Interviewer: What surface does this nanobody cover?

Designer: A largely hydrophobic, helical patch on a histidine kinase from Paracoccus yeei. Every structure and binding outcome here is computed, not measured.

Interviewer: The target sequence is: MNIQTNEPRSFADASLHVILADLQCKAAHIDALARAIENMLLSKSPDHMIIAGVASAIVMLTSDMDKEFDKIESPEGGAA

The starting nanobody is: DVQLVESGGGLVQPGGSLRLSCAASGDIFVLVTMGWYRQAPGKQRELVAWINVQGSTNYADSVKGRFTISRDNAKNTVYLQMNSLRPEDTAVYYCNAKVFSIELGILDYWGQGTLVTVSS

In silico complex, binder last:
């Protein structure tokens, strides 16, 4: 929940905080997905379809994170 | 929580076509795959086709060349275009989504099923 205080000069900080939190969340998911792949490959009955799907989800998350890094490089100031 | 709603089933003559749709709604953060399974009376549910989030697909041998799975990422909707239908394609078709949870791993969600009957 984002609590607003009617302080306009905080917009840029709030936007950056949201972007960084989202990046951290995606990184945590990538870590967990990669561990799931390792565990499935070490099992006696690897499900190759699920492994391929998990790998594809990792690729999508990294692509989304790359786009979010672009938002940091071109942040909107508090006046925007 | 994820909900899947299928549509598009019905009665069709051999050689005909149908298009199944599955709309996913709810808290889908990390989608792994979506796909279609089918179950004929007295048989086990079997995989028909799946699609992952990067668009790679796979098909059961019995439907290759006749069925096409596709996905509309903007609407979280998956489709199954079914051409050159045969009586042996008669089954209840179920939409499936596999979603990843850090706490619970891979979770399966299923739709209610839609009946496809291929008969002259």
């Amino acid at each position: 929940m984002n609590i607003q205080t009617n302080e306009p000069r905080s917009f840029a900080d709030a936007s950056l905080h949201v972007i960084l939190a989202d990046l951290q969340c995606k990184a945590a998911h990538i870590d967990a997905l990669a561990r799931a792949i390792e565990n499935m490959l070490l099992s006696k009955s690897p499900d190759h379809m699920i492994i391929a799907g998990v790998a594809s989800a990792i690729v999508m998350l990294t692509s989304d994170m790359d786009k979010e890094f672009d938002k940091i490089e071109s942040p909107e100031g508090g006046a925007a | 929580d994820v909900q899947l709603v299928e549509s598009g089933g019905g009665l069709v003559q051999p050689g005909g076509s149908l298009r199944l749709s599955c709309a996913a709604s709810g808290d889908i953060f990390v989608l792994v795959t979506m796909g279609w399974y089918r179950q004929a009376p007295g048989k086990q549910r079997e995989l028909v086709a799946w699609i992952n989030v990067q668009g790679s697909t796979n098909y059961a041998d019995s439907v290759k060349g006749r069925f096409t799975i596709s996905r509309d990422n903007a609407k979280n909707t998956v489709y199954l275009q079914m051409n050159s239908l045969r009586p042996e394609d008669t089954a209840v078709y179920y939409c499936n989504a596999k979603v990843f949870s850090i706490e619970l791993g891979i979770l399966d969600y299923w739709g209610q099923g839609t009946l496809v009957t291929v008969s002259s």

Numbering is sequential along each chain, with no antibody scheme. In the binder's CDR3, Ile106 rests on target Ile50. Is leucine in place of Ile106 an upgrade or a downgrade?

Designer: A predicted downgrade. Leucine only grazes target Ile50, and binder Phe29 and Val30 lose contacts too. Moving the side-chain branch may shift how the whole nanobody sits.

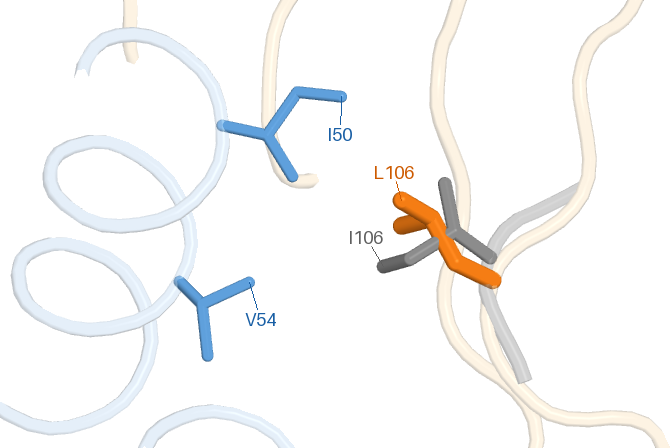
Leucine in place of Ile106 near target Ile50 and Val54, with the old side chain gray, the new one orange and target residues blue. The close-ups each come from a single predicted structure, whose polar contacts are dashed; only those that persist from model to model count as bonds in the text.

Interviewer: Binder Asn52, in CDR2, touches and hydrogen-bonds to target Ser56. Is aspartate in place of Asn52 bad news?

Designer: No, predicted binding rises, and this becomes the parent sequence, the base for further mutations. Aspartate keeps the bond, while binder Gln54 gains hydrogen bonds to target Ser56 and contact with Met60. The carboxylate may help position the loop.

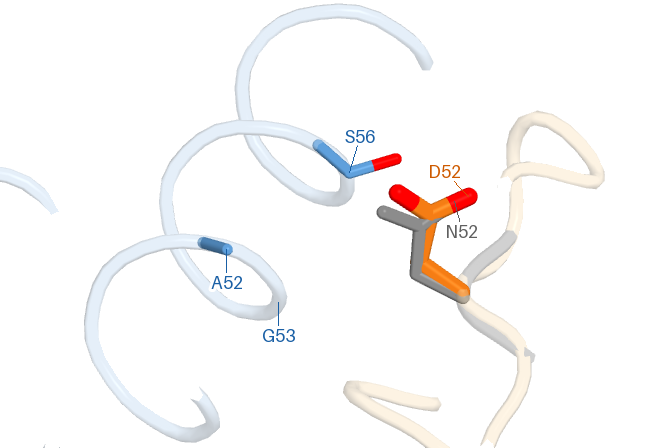
Aspartate in place of Asn52, with target Ala52, Gly53 and Ser56.

Interviewer: Binder Val30, in CDR1, lies against target His29 and Leu33. True or false: threonine in place of Val30 weakens binding.

Designer: True, by prediction. Threonine scarcely reaches target His29, and binder Phe29 loses target Cys25. Trading a methyl for a hydroxyl probably suits this greasy spot poorly.

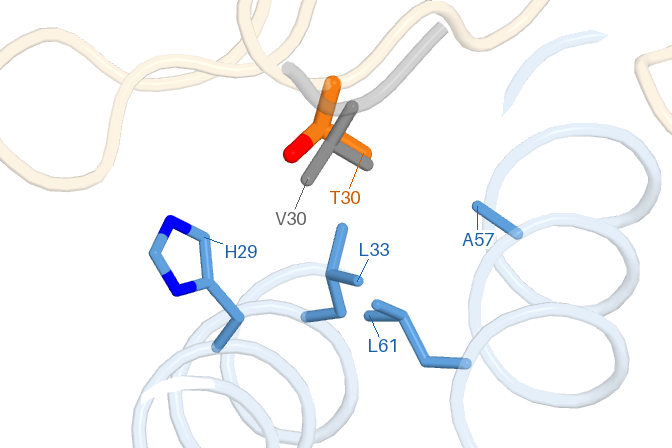
Threonine in place of Val30, with target His29 and Leu33.

Interviewer: Binder Phe29 contacts target Cys25 and His29, while Phe100 covers target Ala32 and Leu33. What would you anticipate from tryptophan in place of Phe29 plus tyrosine in place of Phe100?

Designer: A steep predicted decline, with no reliable placement on the target. Both rings gain bulk and a polar group, but neither can be singled out.

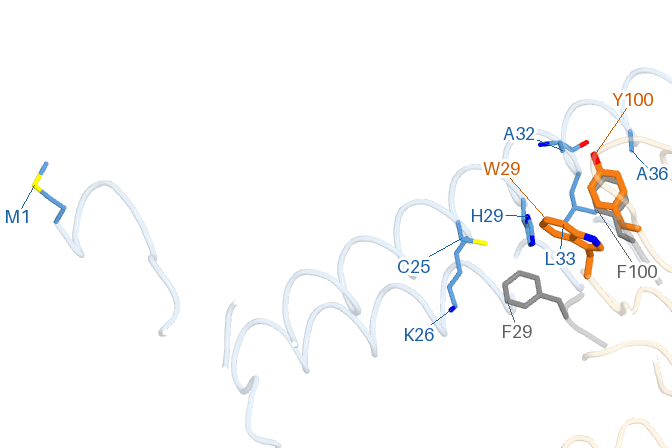
Tryptophan in place of Phe29 and tyrosine in place of Phe100, with target Cys25, His29, Ala32 and Leu33.

Interviewer: With just tyrosine in place of Phe29, beside those same Cys25 and His29, does the design bind less well?

Designer: No, about as well in the model, so the parent stays. Tyrosine keeps both contacts, suggesting room for its hydroxyl.

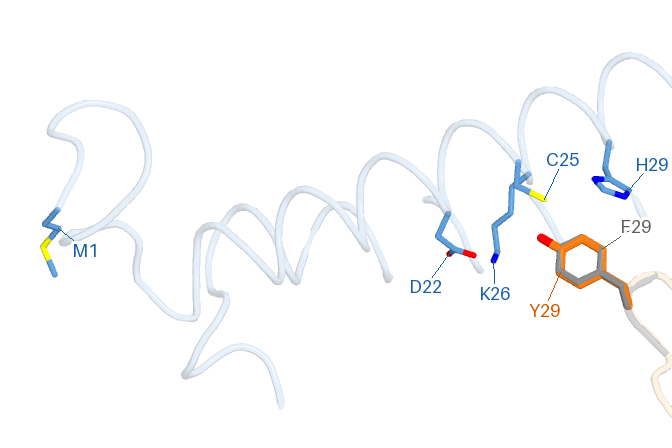
Tyrosine in place of Phe29, with target Cys25 and His29.

Interviewer: Binder Glu103 has no lasting target contact, unlike Phe100 on target Ala32 and Leu33. Would tryptophan in place of Glu103 plus tyrosine in place of Phe100 help or hurt?

Designer: Hurt, badly, the prediction says. No convincing complex emerges. Tyr100 is a recurring suspect, though the bulky tryptophan could also disturb CDR3.

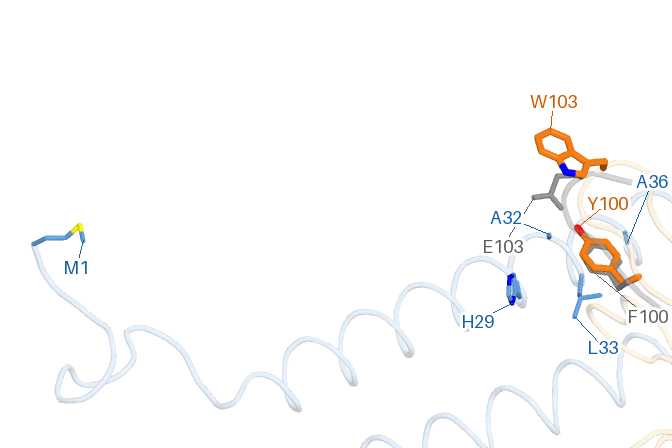
Tyrosine in place of Phe100 and tryptophan in place of Glu103, with target His29, Ala32 and Leu33.

Interviewer: Binder Trp50 leans on target Met49. Is threonine in place of Trp50, again with tyrosine in place of Phe100, an upgrade or a downgrade?

Designer: A large predicted downgrade, with no dependable binding geometry. Removing the indole could cost packing, and Tyr100 may push a hydroxyl against nonpolar surface.

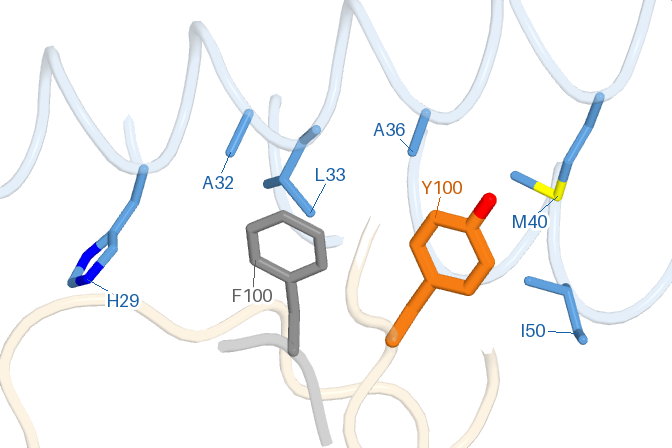
Tyrosine in place of Phe100, with target Ala32, Leu33 and Ala36.

Interviewer: Back to binder Val30, on target His29 and Leu33, and Trp50, on target Met49. Is isoleucine in place of Val30 with threonine in place of Trp50 bad news?

Designer: Yes, predicted binding suffers. Ile30 touches target His29 and Leu61, but Thr50 hardly reaches Met49. Binder Phe29 loses its contacts, and Gln54 its backbone hydrogen bond. Threonine looks too short, though isoleucine may share the blame.

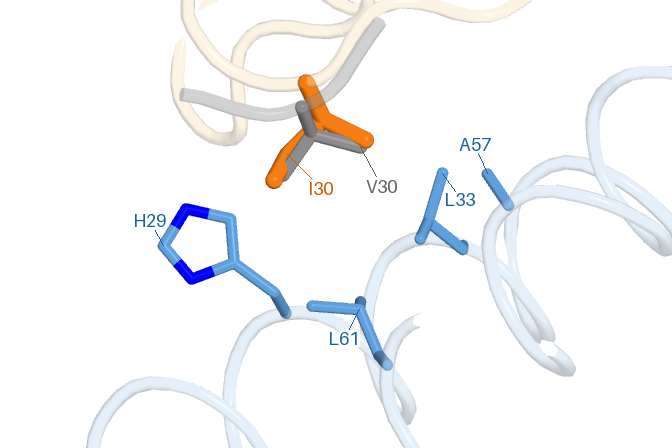
Isoleucine in place of Val30, with target His29, Leu33 and Leu61.

Interviewer: Binder Ile102 sits on target Ala28 and His29, and Phe29 on Cys25 and His29. True or false: histidine in place of Ile102 plus leucine in place of Phe29 loosens binding.

Designer: True, and the predicted loss is large. His102 keeps those contacts and adds a hydrogen bond to target His29, but Leu29 finds no stable contact and binder Val30 loses target Leu33. Perhaps one bond cannot repay the lost packing.

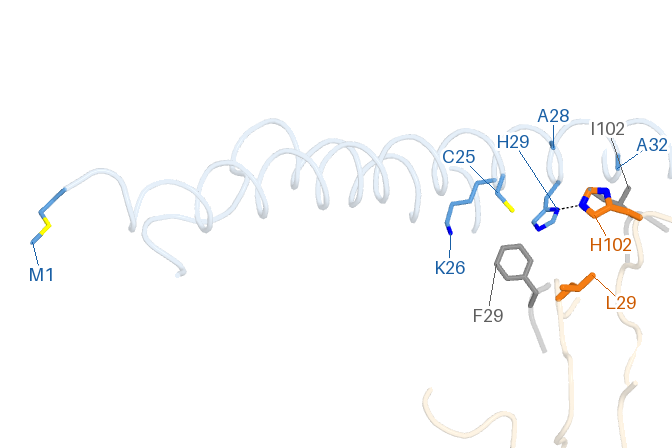
Histidine in place of Ile102 and leucine in place of Phe29, with target Cys25, Ala28 and His29.

Interviewer: Those two binder rings again cover target Cys25, His29, Ala32 and Leu33. What do you expect from leucine in place of Phe29 with tyrosine in place of Phe100?

Designer: A sharp computed decline, without a trustworthy pose. Each mutation has already appeared in a much weaker design, so either could be responsible.

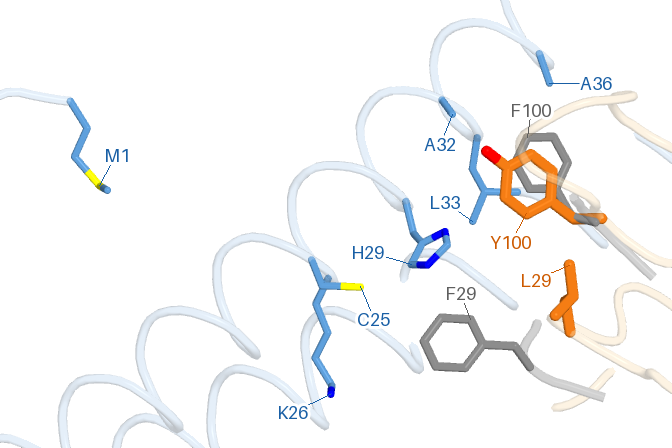
Leucine in place of Phe29 and tyrosine in place of Phe100, with target Cys25, His29, Ala32 and Leu33.

Interviewer: Binder Asp52 bonds to target Ser56, and Ile102 meets target Ala28 and His29. With leucine in place of Asp52 and tryptophan in place of Ile102, is binding poorer?

Designer: Yes, far poorer as modelled. Both reach further, Leu52 to target Ala52 and Gly53, and Trp102 to target Ala32. But Leu52 cannot hydrogen-bond through its side chain, Gln54 loses a bond to target Ser56, and CDR1 sheds contacts. Those losses may outweigh the added surface.

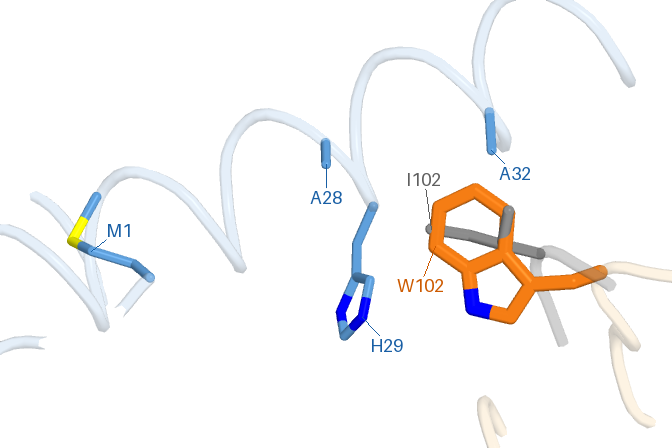
Tryptophan in place of Ile102, with target Ala28, His29 and Ala32.

Interviewer: Binder Gln54 hydrogen-bonds to target Ser56 and touches Val59 and Met60. Would aspartate in place of Gln54 help or hurt?

Designer: It is predicted to hurt greatly, leaving the pose uncertain. Aspartate is shorter and probably brings an unwelcome charge beside those hydrophobic residues and the binder's own Asp52.

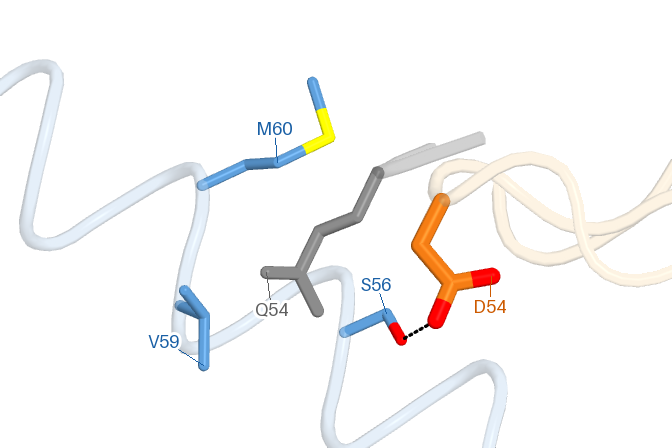
Aspartate in place of Gln54, with target Ser56, Val59 and Met60.

Interviewer: In the parent, Ile106 only brushes target Ile50 and Val54, while Val30 contacts target His29 and Leu33. Phenylalanine in place of Val30 with alanine in place of Ile106: upgrade or downgrade?

Designer: A major predicted downgrade, with no credible docking. The ring may crowd its site, or alanine may leave a gap.

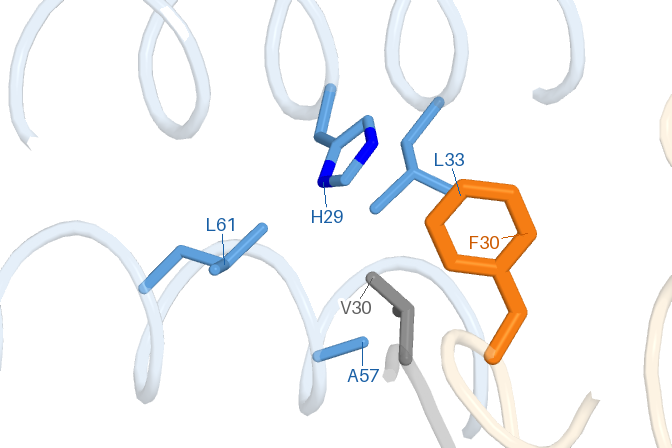
Phenylalanine in place of Val30, with target His29, Leu33 and Leu61.

Interviewer: Next to Val30, binder Leu31 skims target Ala57. Is alanine in place of Val30 plus aspartate in place of Leu31 bad news?

Designer: Yes, predicted binding drops heavily, and no firm placement remains. Plausibly, CDR1 loses hydrophobic bulk and gains a charge with no partner.

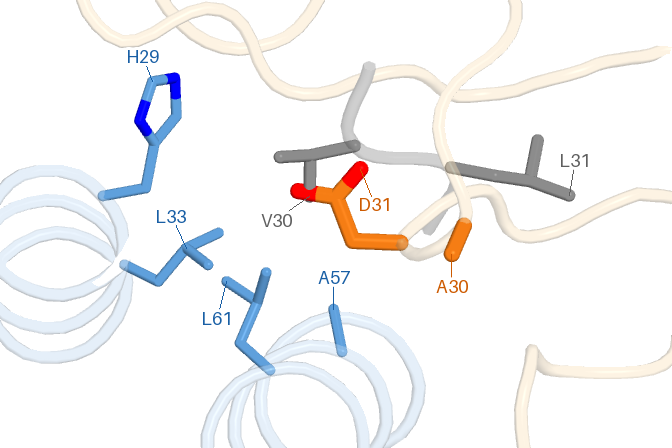
Alanine in place of Val30 and aspartate in place of Leu31, overlaid on the parent's pose, with target His29, Leu33 and Ala57.

Interviewer: Binder Thr33 makes only glancing contact with target Met49 and Gly53, and Asp52 bonds to target Ser56. True or false: isoleucine in place of Thr33 with threonine in place of Asp52 weakens binding.

Designer: False; it is predicted to bind more tightly and becomes the parent sequence. Ile33 settles onto target Met49 and Gly53, while Thr52 keeps the Ser56 bond and adds target Ala52. Binder Trp50 also reaches that alanine, and Phe29 trades target Cys25 for Leu61, though Val30 loses target Leu33 and Gln54 one hydrogen bond. Fuller nonpolar packing probably helps, but the credit belongs to the pair.

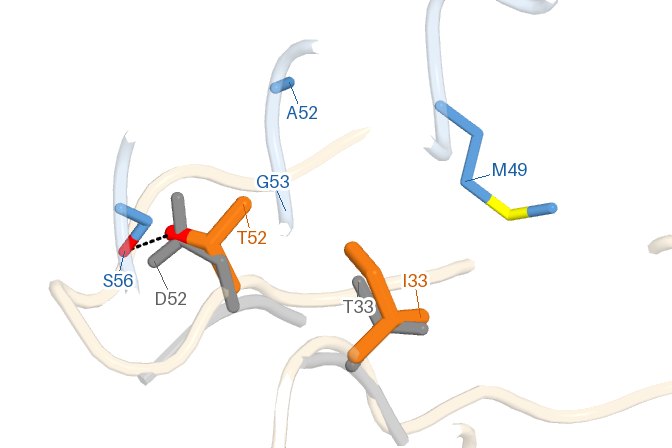
Isoleucine in place of Thr33 and threonine in place of Asp52, with target Met49, Ala52, Gly53 and Ser56.

Interviewer: With binder Ile33 now on target Met49 and Gly53, what would you anticipate from leucine in place of Ile33?

Designer: Essentially no predicted change, so isoleucine stays. Leucine keeps both contacts, binder Thr52 gains target Gly53, and Ile106 loses target Ile50. Either shape seems to fit.

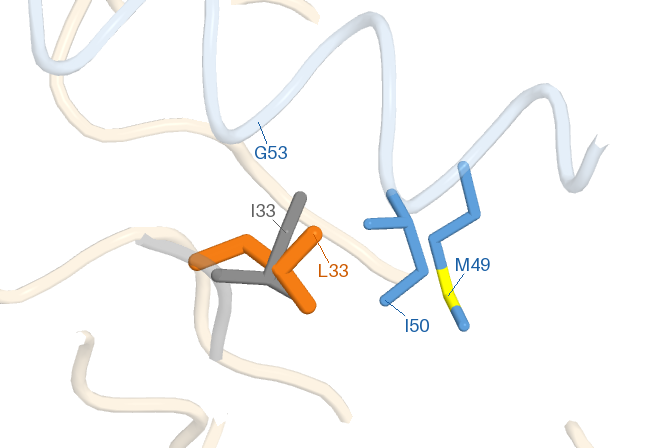
Leucine in place of Ile33, with target Met49, Ile50 and Gly53.

Interviewer: Which design comes out best?

Designer: The one with isoleucine in place of Thr33 and threonine in place of the original Asn52. It is predicted to bind far better than the start, with a confidently modelled interface. Its sequence is: DVQLVESGGGLVQPGGSLRLSCAASGDIFVLVIMGWYRQAPGKQRELVAWITVQGSTNYADSVKGRFTISRDNAKNTVYLQMNSLRPEDTAVYYCNAKVFSIELGILDYWGQGTLVTVSS

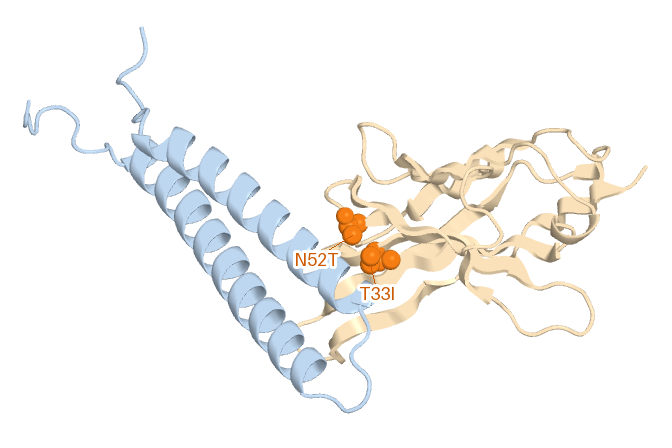
The final complex, with the target pale blue, the binder pale orange and side chains that differ from the start as orange spheres.

Interviewer: So what does this target want from a binder?

Designer: The predictions favor close nonpolar packing around a polar anchor at target Ser56. That serine takes hydrogen bonds from a small polar side chain at binder position 52 and the backbone at 53 and 54, where glutamine also covers target Val59. Near target His29, they favor phenylalanine or tyrosine at binder 29, valine at 30, phenylalanine at 100 and isoleucine at 102. Around target Met49, Ile50 and Gly53, the best designs carry isoleucine or leucine at binder 33, Val32, Trp50, Lys98 and Ile106.

They argue against threonine at binder 30, aspartate at 54 and leucine at 106. Tyrosine at 100, leucine at 29 and threonine at 50 also look risky, though they appear only alongside other mutations.